Mutations in a minibinder against a bacterial DUF2283 domain-containing protein

The target was a DUF2283 domain-containing protein from bacteria, possibly a single domain of it.

Target sequence: MKIQYDVEVDALYIEFRPLESGTAENKDLSEDVIANYGPDGKLAGLEILNASVVLGEKLHKVIVEVTPVQHTVQTA

Starting binder sequence: SILGALLRKLARMVRAGDSVEARRKQAEKIAIYVERQGMDEEFVRKARRLIELVDEDRREEVIDVLKDMARERGIDDI

Computed backbone of the complex, before any changes:
């Protein structure tokens, strides 16, 4: 998974999986949010323009919480 | 991609009849991004050409340039 944010043009791109050129089907989810679907019909990417407005602030930190979490210490 | 999103937005603004000022701001974002990515001079010229065409309200030519730029980069649905 790749996340690209360009501060100057305020554009965010999230790549969930590689998408071969010329194979995408794009769908407007809203004025500034576009979903990119691969030929298998699965979501491959997400394009967000005016991202600071959509997110409520400029992107400067991403937190990833993976749940459920397996304990790595058996006796703790 | 970010470039794909930027090109699509301008194409939509042109087709929707958005103001010249709004279209120009979007064309400027395209040029800024293209220049900063270090793309070749011919592609940069196309991006700057968009600004000129928007200022002159040459809507069909804006779409033609956008499609050409998209085709060069493998971007769909312009």
């Amino acid at each position: 998974m790749k996340i690209q944010y360009d501060v100057e043009v305020d554009a965010l791109y999230i790549e969930f999986r590689p998408l071969e050129s010329g194979t995408a089907e794009n769908k407007d989810l809203s004025e500034d949010v576009i979903a990119n679907y691969g030929p298998d019909g699965k979501l491959a990417g997400l394009e967000i323009l005016n991202a600071s407005v959509v997110l409520g602030e400029k992107l400067h930190k991403v937190i990833v919480e993976v749940t459920p979490v397996q304990h790595t210490v058996q006796t703790a | 991609s970010i470039l794909g999103a930027l090109l699509r937005k301008l194409a939509r603004m042109v087709r929707a009849g958005d103001s010249v000022e709004a279209r120009r701001k979007q064309a400027e974002k395209i040029a800024i991004y293209v220049e900063r990515q270090g793309m070749d001079e011919e592609f940069v010229r196309k991006a700057r050409r968009l600004i000129e065409l928007v200022d002159e309200d040459r809507r069909e030519e804006v779409i033609d340039v956008l499609k050409d730029m998209a085709r060069e980069r493998g971007i769909d649905d312009i």

All structures and binding effects described here were computed, and none was measured.

Relative to the starting binder, which served as the first parent sequence, the Asp76 to Glu variant was predicted to bind about the same. In a binder loop, Asp76 had rested against target Gly22 and hydrogen-bonded to the backbone of Thr23 and Ala24. The longer glutamate lost those bonds but lay against Gly22 and Ala24, while the backbone of binder Arg73 gained a hydrogen bond to target Ser21. The changes may have offset each other, and the mutation was not kept.

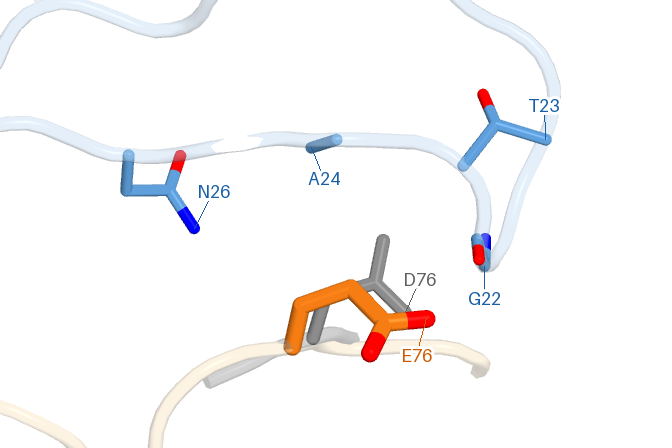
Asp76 to Glu near target Gly22, Thr23 and Ala24, with the old side chain gray, the new one orange and target residues blue. These views use one predicted model apiece and draw its polar contacts as dashes; some don't hold up in repeat predictions, and the text doesn't count them.

Within the binder's third helix, changing Glu42 to Asp did not appreciably alter predicted affinity. Neither residue made lasting contact with the target, so shortening the side chain while preserving its charge presumably left the interface undisturbed. Glu42 stayed.

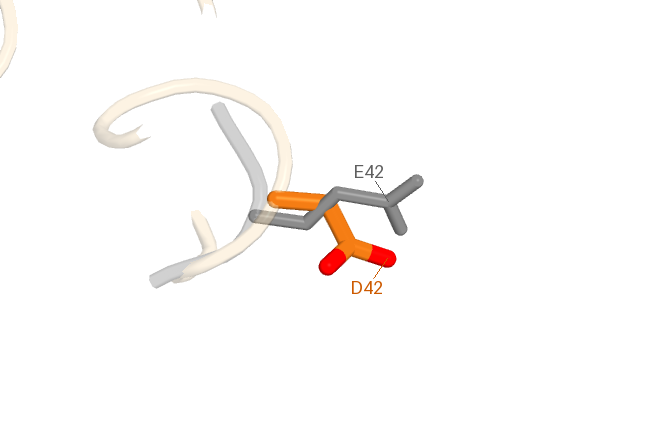
Glu42 to Asp, with no target residue near enough to be drawn.

Gly4 to Ala made the modelled binder neither tighter nor looser than the parent sequence. Alanine generally suits a helix better than glycine, but at this position in the first helix both only grazed target Glu47. Binder Asp77 lost its hydrogen bond to the backbone of target Asn26 at no evident cost. Gly4 was retained.

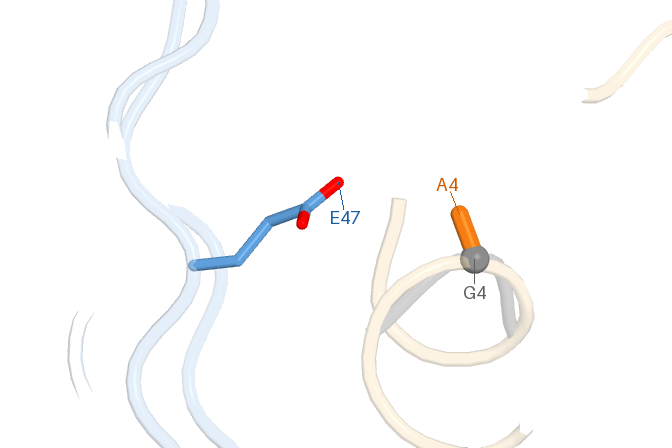
Gly4 to Ala beside target Glu47.

Computed affinity after Gln37 to Asn stood about level with that of the parent sequence. Both amides, on the second helix, only brushed target Asp6, so there was apparently little for a shorter side chain to lose. The mutation was dropped.

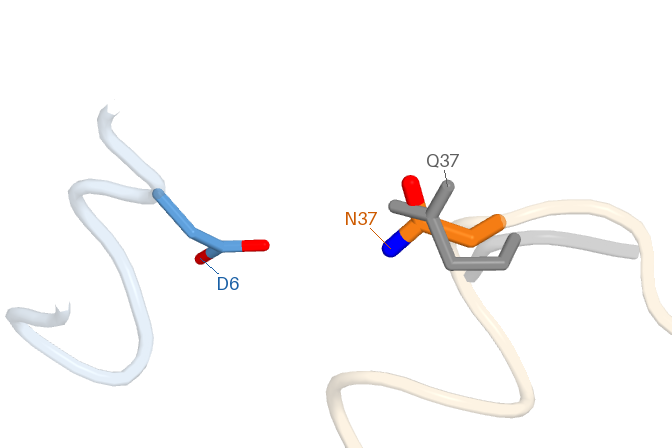
Gln37 to Asn beside target Asp6.

The predicted grip of the Asp77 to Ile variant neither tightened nor loosened. The loop aspartate had hydrogen-bonded to target Asn26, including its backbone, whereas the nonpolar isoleucine found no stable partner. Binder Asp76 also lost its bonds to the backbone of target Thr23 and Ala24, which suggested that these loop bonds added little net benefit. Asp77 remained.

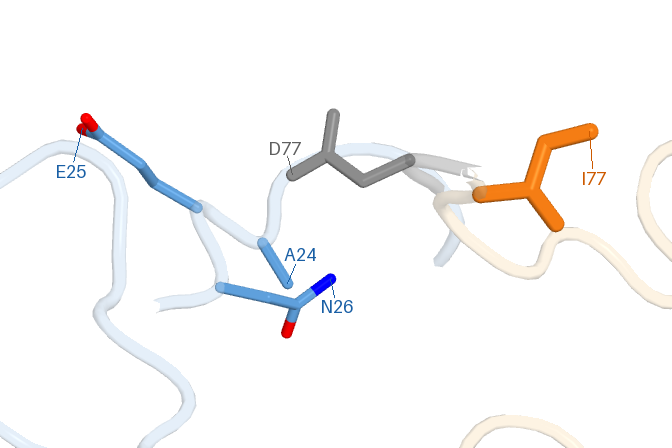
Asp77 to Ile near target Ala24, Glu25 and Asn26.

Incorporating Ile2 to Val was expected to reduce affinity. At the start of the first helix, Ile2 had nestled against Gln4, Ala11 and Tyr13 on the target's strands. Valine, one carbon smaller, only skimmed those residues and target Val9. Although contacts in the binder's distant loop also shifted, the likeliest explanation was that this patch needed isoleucine's reach. The parent sequence kept Ile2.

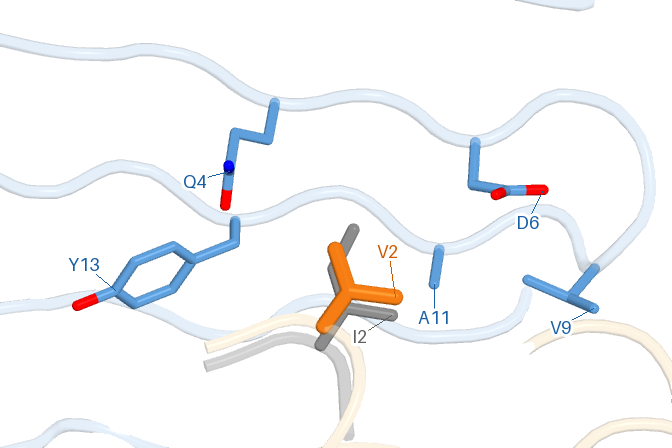
Ile2 to Val among target Gln4, Val9, Ala11 and Tyr13.

Relative to the parent sequence, the Lys9 to Glu variant was predicted to bind about the same. Reversing this charge in the first helix removed salt bridges to target Glu31 and Asp32, though the side chain still lay against Leu49. Binder Leu6, Arg12 and Lys29 also lost their interactions with target Leu49, Asp28 and Asn50, respectively. The contacts did not explain why so much loss was tolerated. Lys9 stayed.

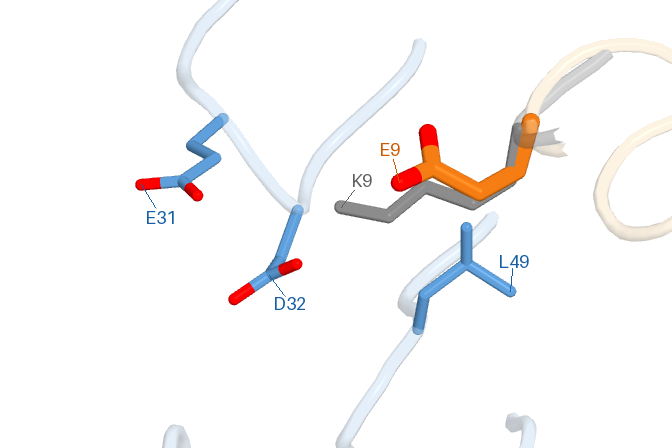
Lys9 to Glu near target Glu31, Asp32 and Leu49.

Within the first helix, changing Arg8 to Met greatly decreased predicted affinity. Arg8 had leaned on target Asn26 and formed a salt bridge with Glu47. Methionine is long but uncharged, so losing that ion pair was a plausible cause, although the variant could not be placed reliably on the target and its contacts were unknown. It was discarded.

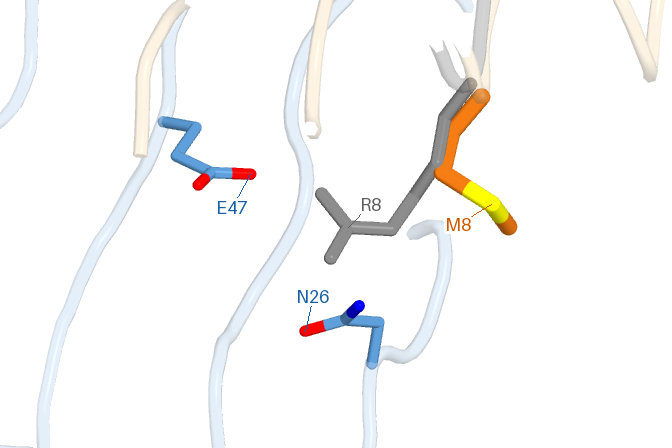
Arg8 to Met with target Asn26 and Glu47.

Lys29 to Arg together with Gln37 to Asp, both in the second helix, made the modelled binder neither tighter nor looser. Arg29 stayed against target Val9 but lacked the lysine's hydrogen bond to Asn50, and Asp37 gave up a marginal contact with target Asp6. Neither interaction appeared essential, and neither mutation was carried forward.

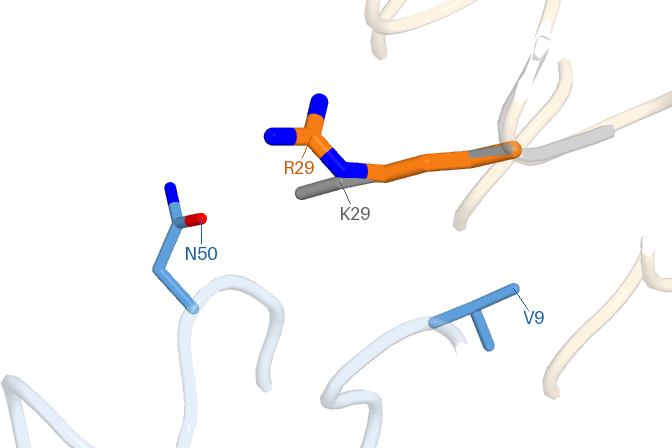
Lys29 to Arg near target Val9 and Asn50.

Computed affinity after Lys29 to Tyr and Asp76 to Pro stood below that of the parent sequence. Tyr29 still met target Val9 but made no bond to Asn50. Pro76 sat against target Gly22 and Ala24 without the aspartate's hydrogen bonds, and binder Asp77 lost its bond to the backbone of target Asn26. Similar losses had been tolerated earlier, so tyrosine's bulk or proline's rigidity may have mattered, but their effects could not be separated. Both were dropped.

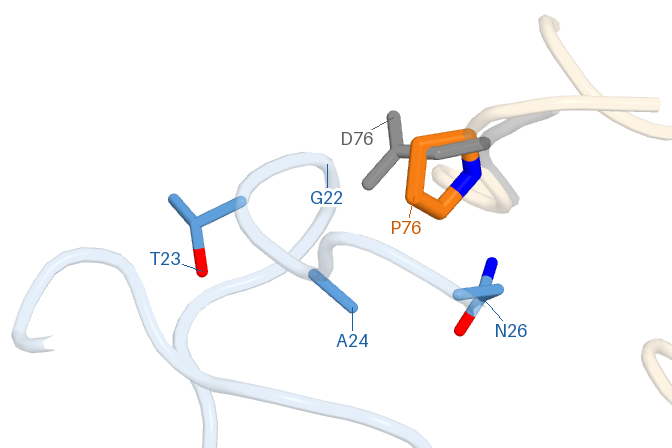
Asp76 to Pro near target Gly22, Thr23, Ala24 and Asn26.

The predicted grip of the Leu6 to Gln variant loosened. Leu6, in the first helix, had made a hydrophobic contact with Leu49 on a target strand, whereas glutamine only grazed Leu49 and Val9. A polar amide was probably a poor match for this nonpolar surface, and Leu6 was retained.

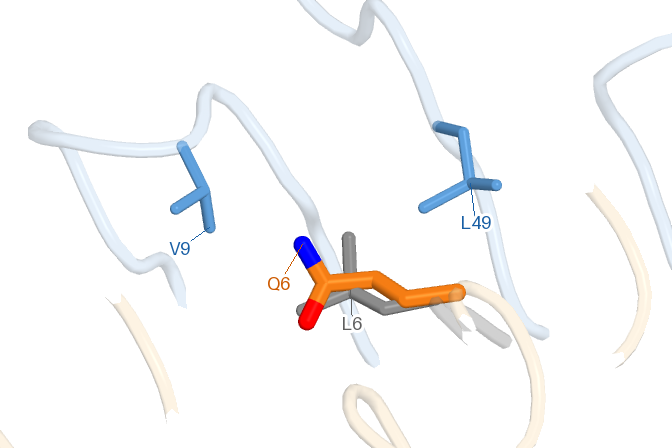
Leu6 to Gln near target Val9 and Leu49.

Incorporating Gly74 to Asn and Asp76 to Glu in the binder's final loop was expected to boost affinity. Gly74 had scarcely reached target Ser21 and Gly22, but Asn74 settled against Ser21 and used its backbone to hydrogen-bond with Ser21 and the backbone of Gly22. Glu76 kept the aspartate's interactions, adding a bond to the backbone of target Gly22 and packing against Ala24. Because Glu76 alone had made little difference, the gain probably depended on Asn74, either directly or by helping to position the glutamate. This variant became the parent sequence.

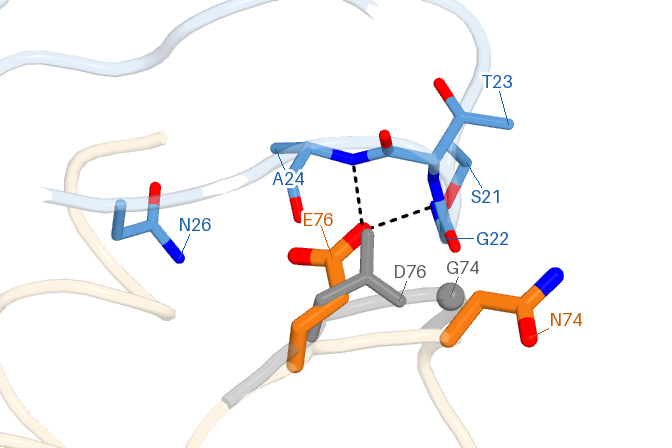
Gly74 to Asn and Asp76 to Glu along target Ser21, Gly22, Thr23 and Ala24.

Relative to the new parent sequence, the Arg8 to Leu variant was predicted to bind far worse. Leucine could not form the salt bridge with target Glu47 and only brushed Ile34. Hydrogen bonds from binder Arg12 to the backbone of target Glu31 and from binder Asp77 to target Asn26 also disappeared. As with methionine, hydrophobic bulk seemed no substitute for the charge, and Arg8 stayed.

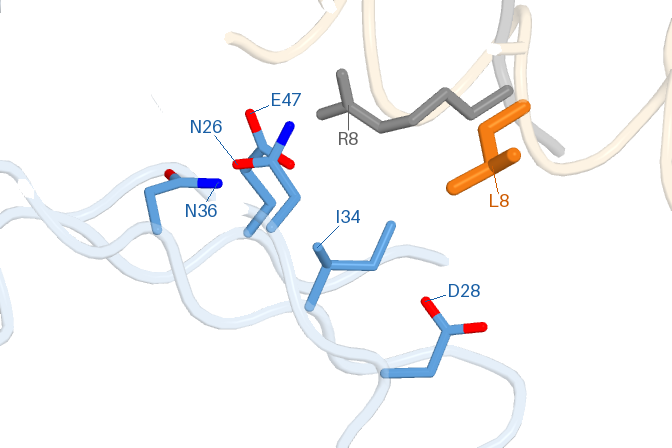
Arg8 to Leu near target Asn26, Ile34 and Glu47.

At the same binder position, changing Arg8 to Asn sharply decreased predicted affinity. The short, neutral side chain lost the bridge to target Glu47 and made no persistent contact in its place, while binder Ile2 parted from target Gln4 and binder Asp77 lost its bond to target Asn26. Polarity alone was apparently not enough, and the variant was set aside.

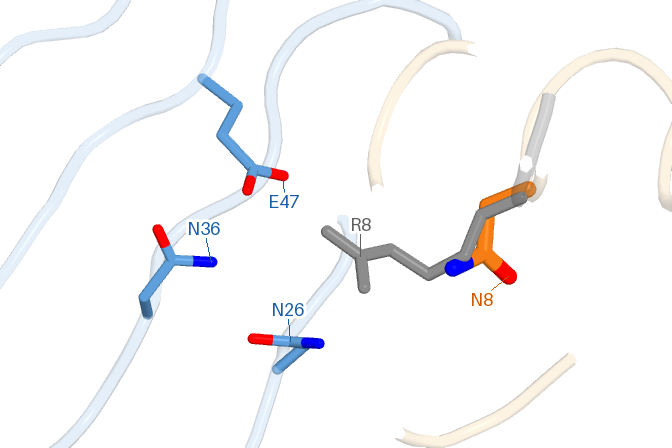
Arg8 to Asn near target Asn26, Asn36 and Glu47.

Ile2 to Val combined with Leu6 to Gln made the modelled binder far looser than the parent sequence. Ile2 had covered target Gln4, Ala11 and Tyr13, and Leu6 had met target Leu49, but no dependable arrangement of the new complex emerged. Each mutation had been unfavorable alone, so their packing defects probably compounded. Neither was kept.

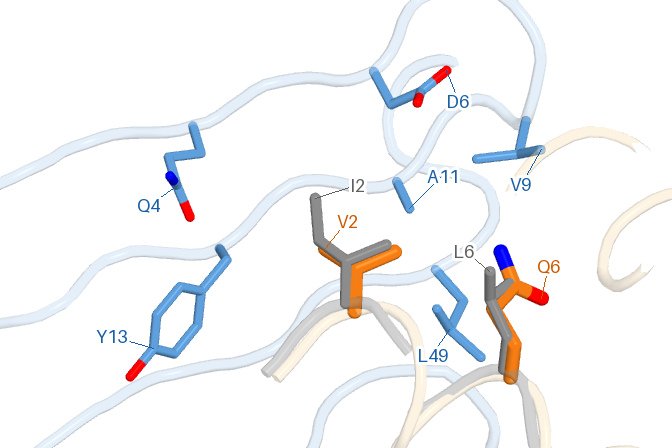
Ile2 to Val and Leu6 to Gln with target Gln4, Ala11, Tyr13 and Leu49.

Computed affinity after Lys9 to Asn and Lys29 to Pro stood below that of the parent sequence. Asn9 stayed against target Leu49 without the salt bridges to Glu31 and Asp32, and Pro29 stayed against target Val9 without the bond to Asn50. Binder Leu6 and Arg12 lost their contacts too. Lys9 to Glu had tolerated much the same losses, so proline may have strained the second helix, though neither mutation was tried alone. Both lysines remained.

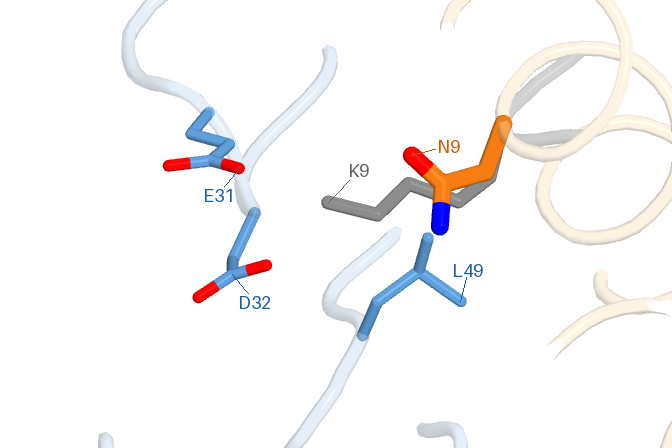
Lys9 to Asn near target Glu31, Asp32 and Leu49.

The predicted grip of the variant carrying Arg8 to Lys and Arg36 to Lys loosened. Lys8 paired with target Asp28 instead of Glu47. In the second helix, Lys36 preserved the salt bridge to target Glu8 and also bridged to Asp6. Binder Ile2, Tyr33 and Asn74 lost packing against target Gln4, Asp6 and Ser21, respectively. Losing the Glu47 bridge fitted the other results at position 8, but a contribution from Lys36 could not be excluded. Both arginines were retained.

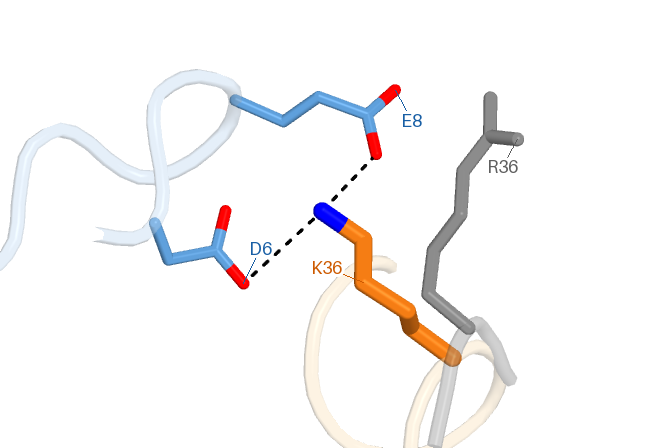
Arg36 to Lys beside target Asp6 and Glu8.

Incorporating Arg12 to Lys in the first helix was expected to boost affinity. Arg12 had formed a salt bridge with target Asp28 and a hydrogen bond to the backbone of Glu31, and lysine kept only the salt bridge. The smaller cation may have fitted more easily there, but the contacts did not account for the gain. The mutation was kept.

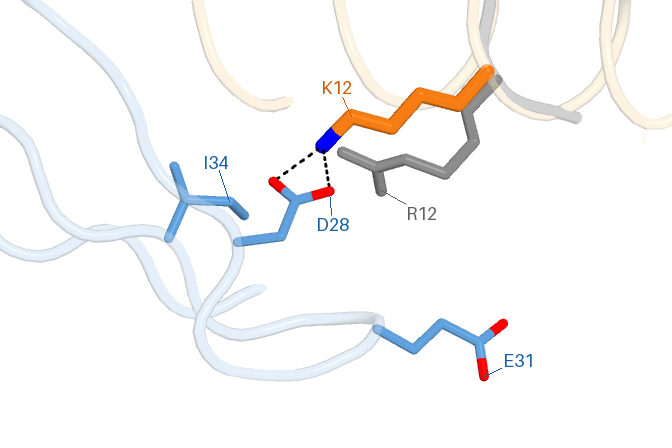
Arg12 to Lys near target Asp28, Glu31 and Ile34.

The best design overall carried Arg12 to Lys, Gly74 to Asn and Asp76 to Glu. It was predicted to bind far better than the starting binder, and its interface was modelled with confidence.

Final binder sequence: SILGALLRKLAKMVRAGDSVEARRKQAEKIAIYVERQGMDEEFVRKARRLIELVDEDRREEVIDVLKDMARERNIEDI

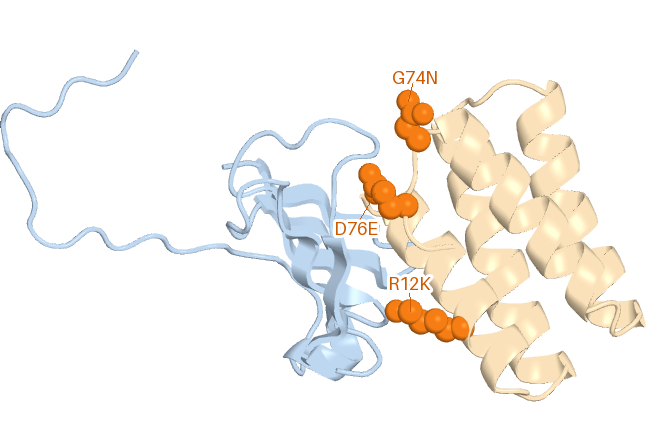
The final complex, with the target pale blue, the binder pale orange and the side chains that differ from the start as orange spheres.

Overall, the predictions favored a first helix that combined hydrophobic packing with well-placed positive charge. They preferred isoleucine at binder position 2 against target Gln4, Ala11 and Tyr13, leucine at 6 against target Leu49, and above all arginine at 8 paired with target Glu47. Lysine was favored over arginine at 12, facing target Asp28, while the charge at 9 was more forgiving. In the second helix, Lys29, Ile32, Tyr33 and Arg36 covered target Val9 and the acidic Asp6 and Glu8, though none was varied alone. In the final loop, the favored pairing was Asn74 with Glu76, hydrogen-bonding along the target backbone from Gly22 to Ala24.

The predictions argued against an uncharged residue at binder position 8, a smaller side chain at 2 and a polar one at 6, especially the last two together. They also disfavored the pairs Tyr29 with Pro76, Asn9 with Pro29, and Lys8 with Lys36.